# Antibody substitutions against a Rap1a immunity protein domain

The target is a Rap1a immunity protein domain-containing protein from Rhodocyclaceae.

Target sequence: MHASRSLLPVTFCLVAGLATPGAHGAPTFKVLGFDDMSCQAWIASRDDSEQRTLYLAWMRGVLTGHNYARPAQQVSAISSGTLENFVNRYCSEKPKGDFGEAVLRLADQFSGRNAPITK

Starting antibody Fv: VH: EVKLVESGPELKKPGETVKISCKASGFDFTEGSMNWVKQAPGKGLKWMGWINTDTGEPTYADDFKGRFAFSLETSASTAYLQINNLKNEDTATYFCARPLDFGFGLEYWGQGTTLTVSS VL: DIVMTQAPATLSVTPGDRVSLSCRASQSIDIDLYWYQQKSHESPRLLLKYASILQSGIPSRFSGSGSGSDFTLTINSVEPEDVGMYYCQNYWKPGYTFGGGTKLEIK

This is the structural model for those sequences.
């Protein structure tokens, strides 16, 4: 007959971090990127073509993931020049920000939503 | 609703100083930029520069380095354009404008401030 | 510096016409091209961004195409309220550059 069975007991409803009141201004997901995602790291990579290439490839991966998750709101192919121009502007306006956030804002614009998907 | 309201028309003589205000409402003033755009009578639009509304750091287009100064009064959600040593060629309508949240399109425009400089 | 050149300078049309406005950049700007409408005595209004992405609230009769250095704004069926100036604009380090504009008027 069978003997398949889930071995792990359902554990506990972990008291995961007490709700910070409204996480409204902060991302609610993990960015799987580089150790240093700062706009300063982005700006410095202008003089490091290998690092810049890795950043751009990562951003294209993020856009591909977006298109997989949101096939009705896809972002069209975007040149490296357009990506760089967008991120440069973002980091100029938000020098304390992260360039990973910039690519999310680009997805918002290029998908025609003009608003964050998560909020 | 998002609004940008500029100060009223100005009539000045050469050599004087003018200060045009742009009061913002309906959004977070400190997240982004405020741009200034000149339109001489019967002419097109000419970008003058922008001020970072978070840091207060201005950037001027080349033709507007010198007699022009951008500033902020953050507590009043107001941006200012000051023009010193006025010349007849400063006769124009001056717009404040900015993108939504983030982006390169100028979605929001003030109604324009008409400045006339004549002897 | 980038120069944005618009043609024609003036376009006189009949309501219902399909019209095209040209914008040319002095060097390649990819798809970094924005279109604005300015009606008489009004502020400019953003119509399209990244050459072809229609802004929310803009009628679907407006569309854009092009990449590199040659761009087109198309109004599929002109309405009387479309009278005004149309500007193309590029953002290229570090700033906004506008074309000279095309005046659209009804005959």
């Amino acid at each position: 007959m069978h003997a398949s069975r889930s071995l792990l007991p359902v554990t506990f409803c972990l008291v995961a971090g007490l709700a910070t009141p409204g996480a409204h201004g902060a991302p609610t997901f993990k960015v799987l990127g580089f150790d240093d995602m700062s706009c300063q790291a982005w700006i410095a990579s202008r003089d490091d073509s290998e690092q810049r290439t890795l950043y751009l490839a990562w951003m294209r991966g993020v856009l591909t993931g977006h298109n997989y998750a949101r096939p009705a709101q896809q972002v069209s192919a975007i040149s490296s020049g357009t990506l760089e121009n967008f991120v440069n502007r973002y980091c100029s306006e938000k020098p304390k920000g992260d360039f990973g956030e910039a690519v999310l804002r680009l997805a918002d614009q290029f998908s025609g939503r003009n608003a964050p998907i998560t909020k | 609703e998002v609004k940008l309201v500029e100060s009223g028309p100005e009539l000045k003589k050469p050599g004087e100083t003018v200060k045009i205000s742009c009061k913002a409402s309906g959004f977070d003033f400190t997240e982004g930029s405020m741009n200034w755009v000149k339109q001489a009578p019967g002419k097109g639009l000419k970008w003058m520069g922008w001020i970072n509304t978070d840091t207060g750091e201005p950037t001027y287009a080349d033709d507007f380095k010198g007699r022009f100064a951008f500033s902020l009064e953050t507590s009043a959600s107001t941006a200012y354009l000051q023009i010193n040593n006025l010349k007849n060629e400063d006769t124009a309508t001056y717009f404040c404008a900015r993108p939504l949240d983030f982006g390169f399109g100028l979605e929001y425009w003030g109604q324009g401030t008409t400045l006339t400089v004549s002897s | 510096d980038i120069v944005m050149t618009q043609a024609p300078a003036t376009l006189s049309v009949t309501p219902g016409d399909r019209v095209s406005l040209s914008c040319r950049a002095s060097q390649s700007i990819d798809i970094d091209l924005y279109w604005y409408q300015q009606k008489s005595h009004e502020s400019p209004r953003l119509l399209l961004k990244y050459a072809s992405i229609l802004q929310s609230g803009i009628p679907s009769r407006f569309s854009g195409s092009g990449s590199g250095s040659d761009f087109t704004l198309t109004i599929n069926s002109v309405e009387p309220e479309d009278v005004g100036m149309y500007y193309c604009q590029n953002y290229w380090k570090p700033g906004y550059t506008f074309g000279g504009g095309t005046k659209l008027e009804i005959k």

Nothing here is measured: all structures and outcomes are computed predictions.

## The light chain beside Arg89

What follows from L:Q55S with L:Y91L? (H: and L: mark the antibody's heavy and light chains, each numbered sequentially; target residues have no prefix.) L:Gln55 grazes Asn114. L:Tyr91 packs against and hydrogen-bonds to Arg89, and its backbone bonds to Asn85.

Result: A predicted gain, so this mutant becomes the parent, the best design so far. L:Ser55 still grazes Asn114, and L:Leu91 keeps the bond to Asn85. Nearby, L:Ile31 meets Thr82 and the L:Leu54 backbone bonds to Asn114. Neither substitution can be credited alone.

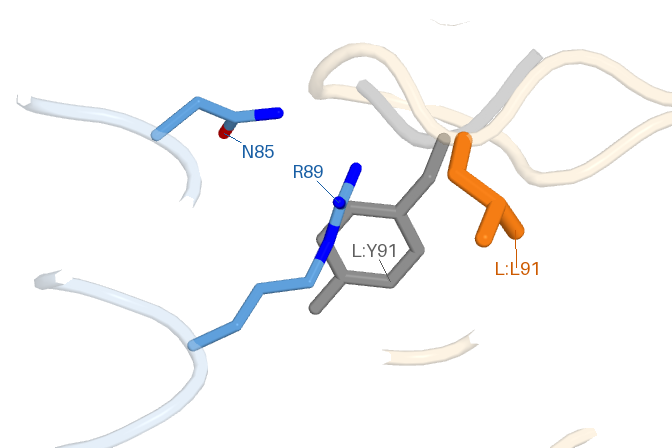
L:Y91L is shown with the old side chain gray, the new one orange, and target Asn85 and Arg89 blue. Here and below, any dashes link polar atoms that lie close in one sampled model; only those that persist from model to model count as bonds in the text.

## The heavy-chain loops around Glu93

What does H:D54E do in CDR-H2, where the aspartate has no stable target contact?

Result: The substitution is predicted to improve binding and is kept. The pose shifts, and H:Glu54 lies against Lys96 in a salt bridge. The extra methylene probably brings the carboxylate within reach.

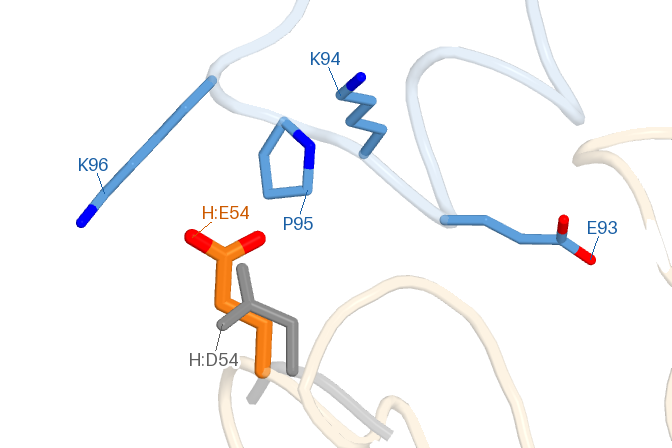
H:D54E is shown with target Glu93, Lys94, Pro95 and Lys96.

How does H:F104Y fare in CDR-H3, where the phenylalanine touches Phe86, Leu106 and Gln109?

Result: The predicted effect is negative, and the parent stays. H:Tyr104 bonds to the Phe86 backbone and contacts Phe86 and Arg89, leaving Leu106 and Gln109. In this parent, satisfying the hydroxyl may draw the ring out of a better position.

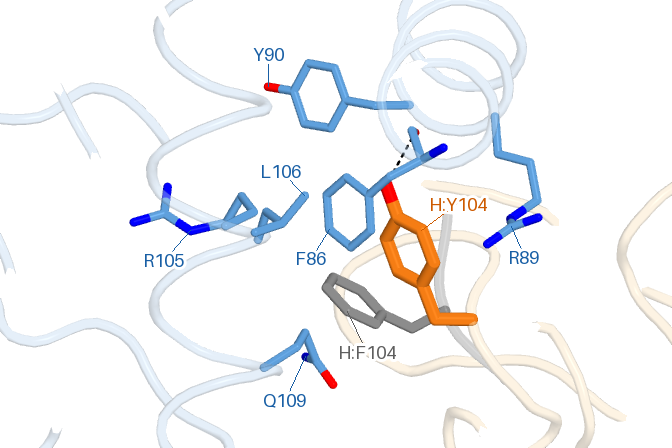
H:F104Y is shown among target Phe86, Arg89, Leu106 and Gln109.

What about H:S33Y in CDR-H1, where the serine rests against Glu93?

Result: A large predicted loss, and the mutant is dropped. H:Tyr33 bonds to Ser92 and still touches Glu93, but the pose shifts. H:Trp50 loses Glu93, H:Asn52 loses its bond to Ser92, and H:Glu54 stops packing against Lys96. The ring seems too bulky to fit without displacing its neighbours.

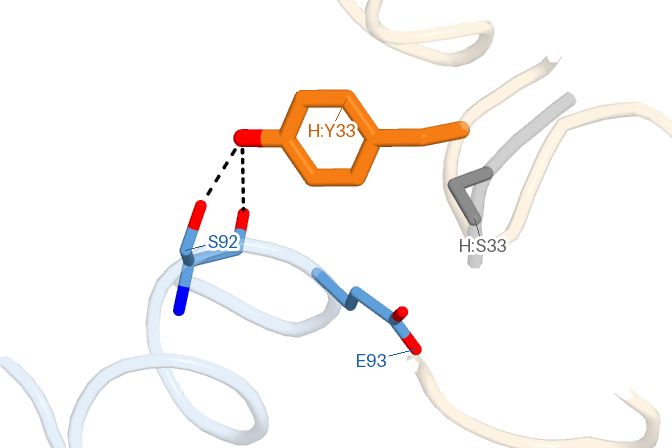
H:S33Y is shown beside target Ser92 and Glu93.

What happens with H:N52Y, replacing a CDR-H2 asparagine that hydrogen-bonds to the Ser92 backbone?

Result: It is predicted to impair binding and is not kept. The tyrosine lies against Ser92 and Glu93 without that bond. As the pose shifts, H:Ser33, H:Trp50 and H:Phe102 lose their packing with Glu93, suggesting that a compact polar side chain fits better.

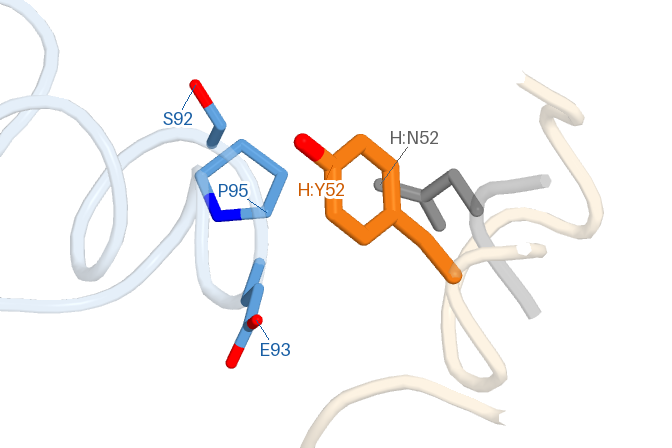
H:N52Y is shown with target Ser92, Glu93 and Pro95.

What comes of H:F102P in CDR-H3, where the phenylalanine contacts Tyr90, Glu93 and Lys94?

Result: The predicted effect is positive, giving a new parent. Proline touches the same residues, and L:Tyr96 gains packing against Arg89. The contacts explain little, though proline may hold the loop in a suitable shape.

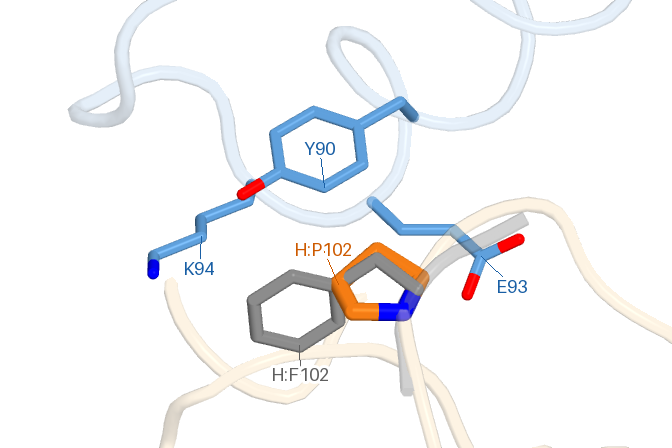
H:F102P is shown against target Tyr90, Glu93 and Lys94.

How do H:S33K and H:R98S act together? H:Ser33 touches and hydrogen-bonds to Glu93, while H:Arg98 in CDR-H3 only brushes Ile117.

Result: The pair gives a predicted loss and is set aside. H:Lys33 touches Glu93 but bonds to Ser92, and H:Ser98 makes no lasting contact. H:Trp50 loses Glu93 and H:Asn52 loses its Ser92 bond. Crowding is plausible, but this mutant cannot separate the two substitutions.

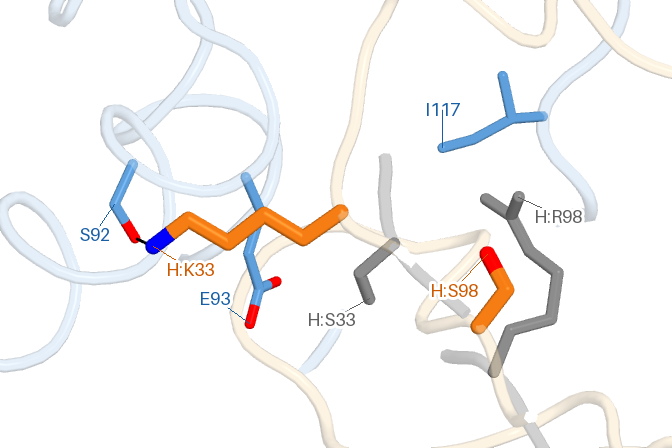
H:S33K and H:R98S are shown with target Ser92, Glu93 and Ile117.

## The first loop of each chain

What does L:D30E change, given that the CDR-L1 aspartate hydrogen-bonds to Ser79 and Thr82?

Result: It brings a predicted gain and joins the parent. L:Glu30 keeps both bonds, adds one to the Thr82 backbone and rests on Gly81. The longer side chain appears to fit the start of this helix better.

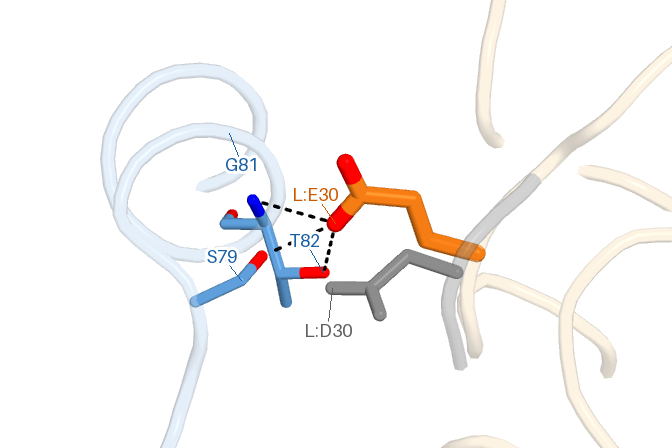
L:D30E is shown with target Ser79, Gly81 and Thr82.

What does H:S33K do alone, replacing the serine bonded to Glu93?

Result: The predicted effect is negative, so serine stays. Lysine again bonds to Ser92, forming no salt bridge with Glu93, and H:Trp50 again loses Glu93. As with tyrosine, size is the likely problem, even with an opposite charge nearby.

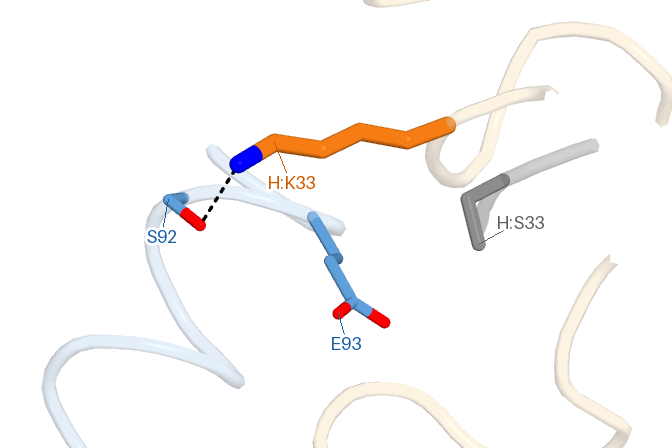
H:S33K is shown beside target Ser92 and Glu93.

And H:E31D, where the CDR-H1 glutamate only skims Lys94?

Result: Predicted binding is essentially unchanged, and the parent stands. H:Asp31 forms a salt bridge with Lys94, while H:Leu100 loses Asn114. These changes may cancel, or the bridge may be worth little.

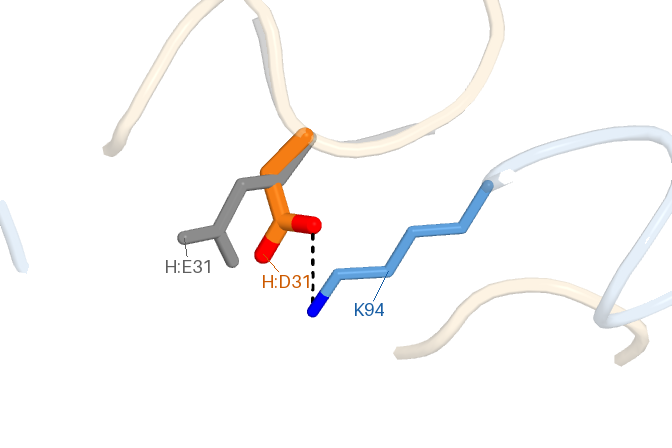
H:E31D is shown with target Lys94.

## The helical face around Arg89 and Gln109

What is the effect of H:G103Q with L:I53V? The glycine backbone in CDR-H3 hydrogen-bonds to Arg89 and Glu93, and the CDR-L2 isoleucine leans on Phe110.

Result: The pair is predicted to impair binding greatly and is discarded. H:Gln103 loses both bonds and merely grazes Glu93. L:Val53 leaves Phe110, only brushing Gln109 and Gly112. The loop may need glycine's small size and flexibility, and valine may be too short, but their shares are unknown.

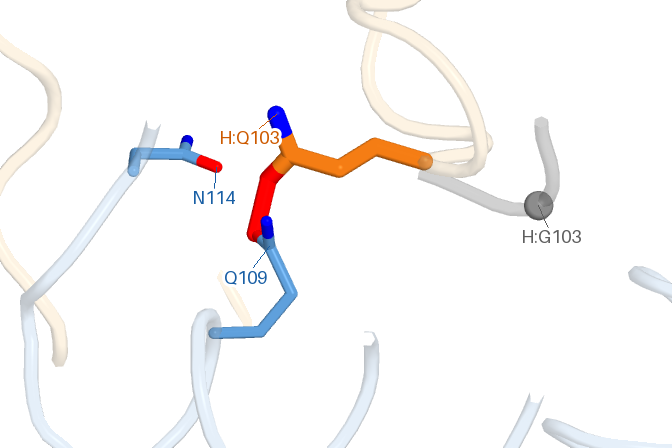
H:G103Q is shown near target Gln109 and Asn114, with the parent overlaid on the mutant's pose.

How does L:D32Y with L:L91S fare? L:Asp32 bonds to Asn85 and forms a salt bridge with Arg89. L:Leu91 in CDR-L3 lies against Arg89 and bonds to both residues through its backbone.

Result: A large predicted loss leaves the parent in place. The pose shifts, with L:Tyr32 touching Thr82 and Asn85 and bonding to the backbones of Thr82 and Phe86. L:Ser91 scarcely reaches Asn85. Both positions let go of Arg89, a likely cause that cannot be assigned to either alone.

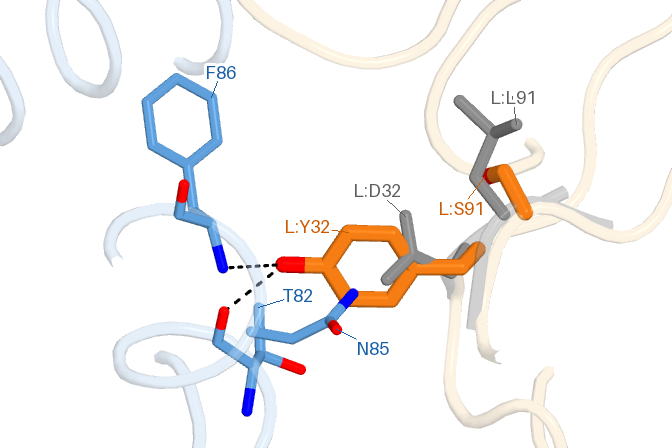
L:D32Y and L:L91S are shown with target Thr82, Asn85 and Phe86, with the parent overlaid on the mutant's pose.

What happens when H:D101F accompanies H:F104Y in CDR-H3? H:Asp101 lies against Arg105 in a salt bridge and bonds to Gln109. H:Phe104 now contacts Phe86, Arg105, Leu106 and Gln109.

Result: The predicted effect is positive, and both are kept. H:Phe101 packs against Arg105 and Pro116. H:Tyr104 retains Phe86, Arg105 and Gln109 and bonds to the Arg105 backbone. Since H:F104Y alone gives a predicted loss in an earlier parent, its value may depend on where its surroundings place the hydroxyl. H:D101F is untested alone.

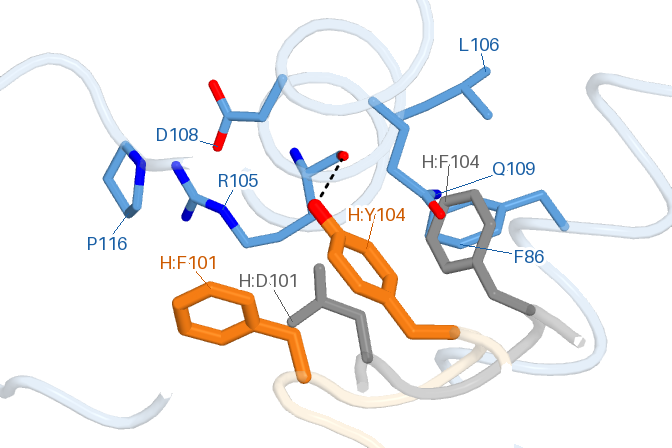
H:D101F and H:F104Y are shown among target Phe86, Arg105, Gln109 and Pro116.

What about L:Y50R in CDR-L2, where the tyrosine bonds to Arg89 and touches Leu106 and Phe110?

Result: A predicted loss, so tyrosine stays. L:Arg50 keeps Phe110 and bonds to Gln109, but puts a positive charge near Arg89. L:Asp32 and L:Leu91 lose their bonds to Asn85, and L:Tyr96 loses Arg89. Repulsion probably unsettles this network.

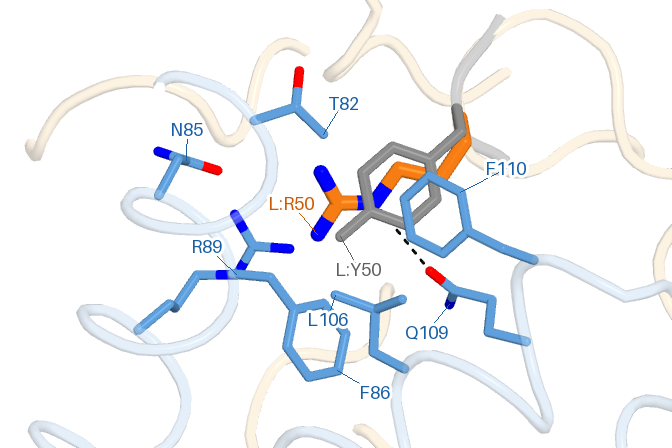
L:Y50R is shown among target Asn85, Arg89, Leu106, Gln109 and Phe110.

What does L:L91F do, where the leucine rests on Arg89 and its backbone bonds to Asn85 and Arg89?

Result: The predicted effect is about neutral, and leucine is retained. Phenylalanine makes the same contacts, suggesting that either hydrophobic side chain can serve.

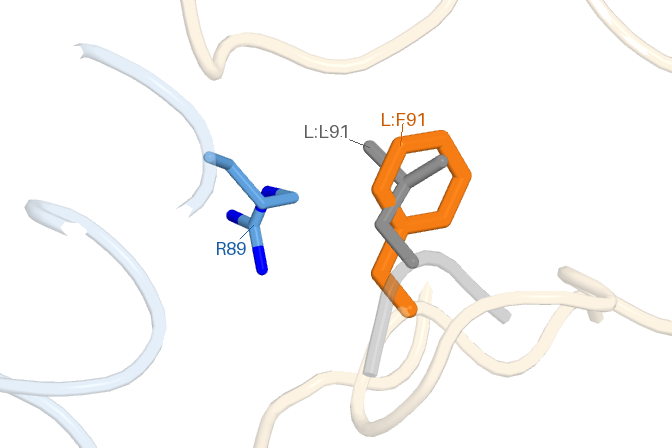
L:L91F is shown beside target Arg89.

## The whole interface

The best design carries H:D54E, H:D101F, H:F102P, H:F104Y, L:D30E, L:Q55S and L:Y91L. It shows a large predicted gain over the start, with a confidently modelled interface.

Final sequence: VH: EVKLVESGPELKKPGETVKISCKASGFDFTEGSMNWVKQAPGKGLKWMGWINTETGEPTYADDFKGRFAFSLETSASTAYLQINNLKNEDTATYFCARPLFPGYGLEYWGQGTTLTVSS VL: DIVMTQAPATLSVTPGDRVSLSCRASQSIEIDLYWYQQKSHESPRLLLKYASILSSGIPSRFSGSGSGSDFTLTINSVEPEDVGMYYCQNLWKPGYTFGGGTKLEIK

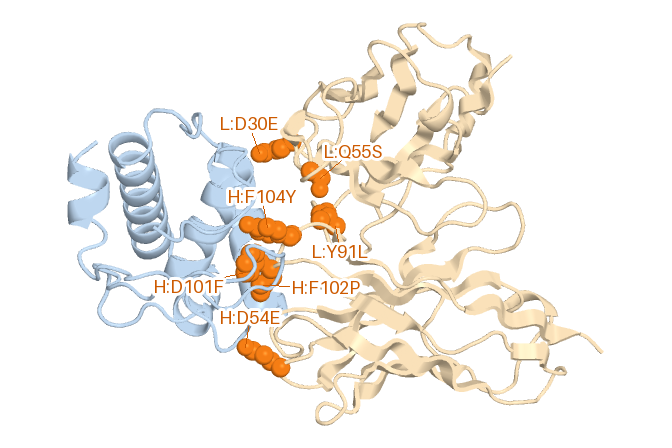
The final complex is shown with the target pale blue, the antibody pale orange and the substituted side chains as orange spheres.

The predictions favor a binder organized around Arg89 and Glu93. Arg89 is held by acidic L:Asp32, hydrogen bonds from L:Tyr34 and L:Tyr50, and leucine or phenylalanine at L:91. The H:Gly103 backbone reaches both target residues. Around Ser92 and Glu93, small polar H:Ser33 and H:Asn52 are preferred alongside H:Trp50.

At the edges, the models favor glutamate over aspartate at H:54 and L:30, reaching Lys96 and the Ser79 to Thr82 stretch respectively. In CDR-H3 they favor H:Pro102 against Tyr90, and H:Phe101 paired with H:Tyr104 at Arg105. Hydrophobic L:Ile31 and L:Ile53 cover Phe110.

The predictions argue against bulk at H:33 or H:52, positive charge at L:50, and paired substitutions that strip contacts from Arg89. A new hydrogen bond is no assurance of a predicted gain when neighbouring contacts are lost with it.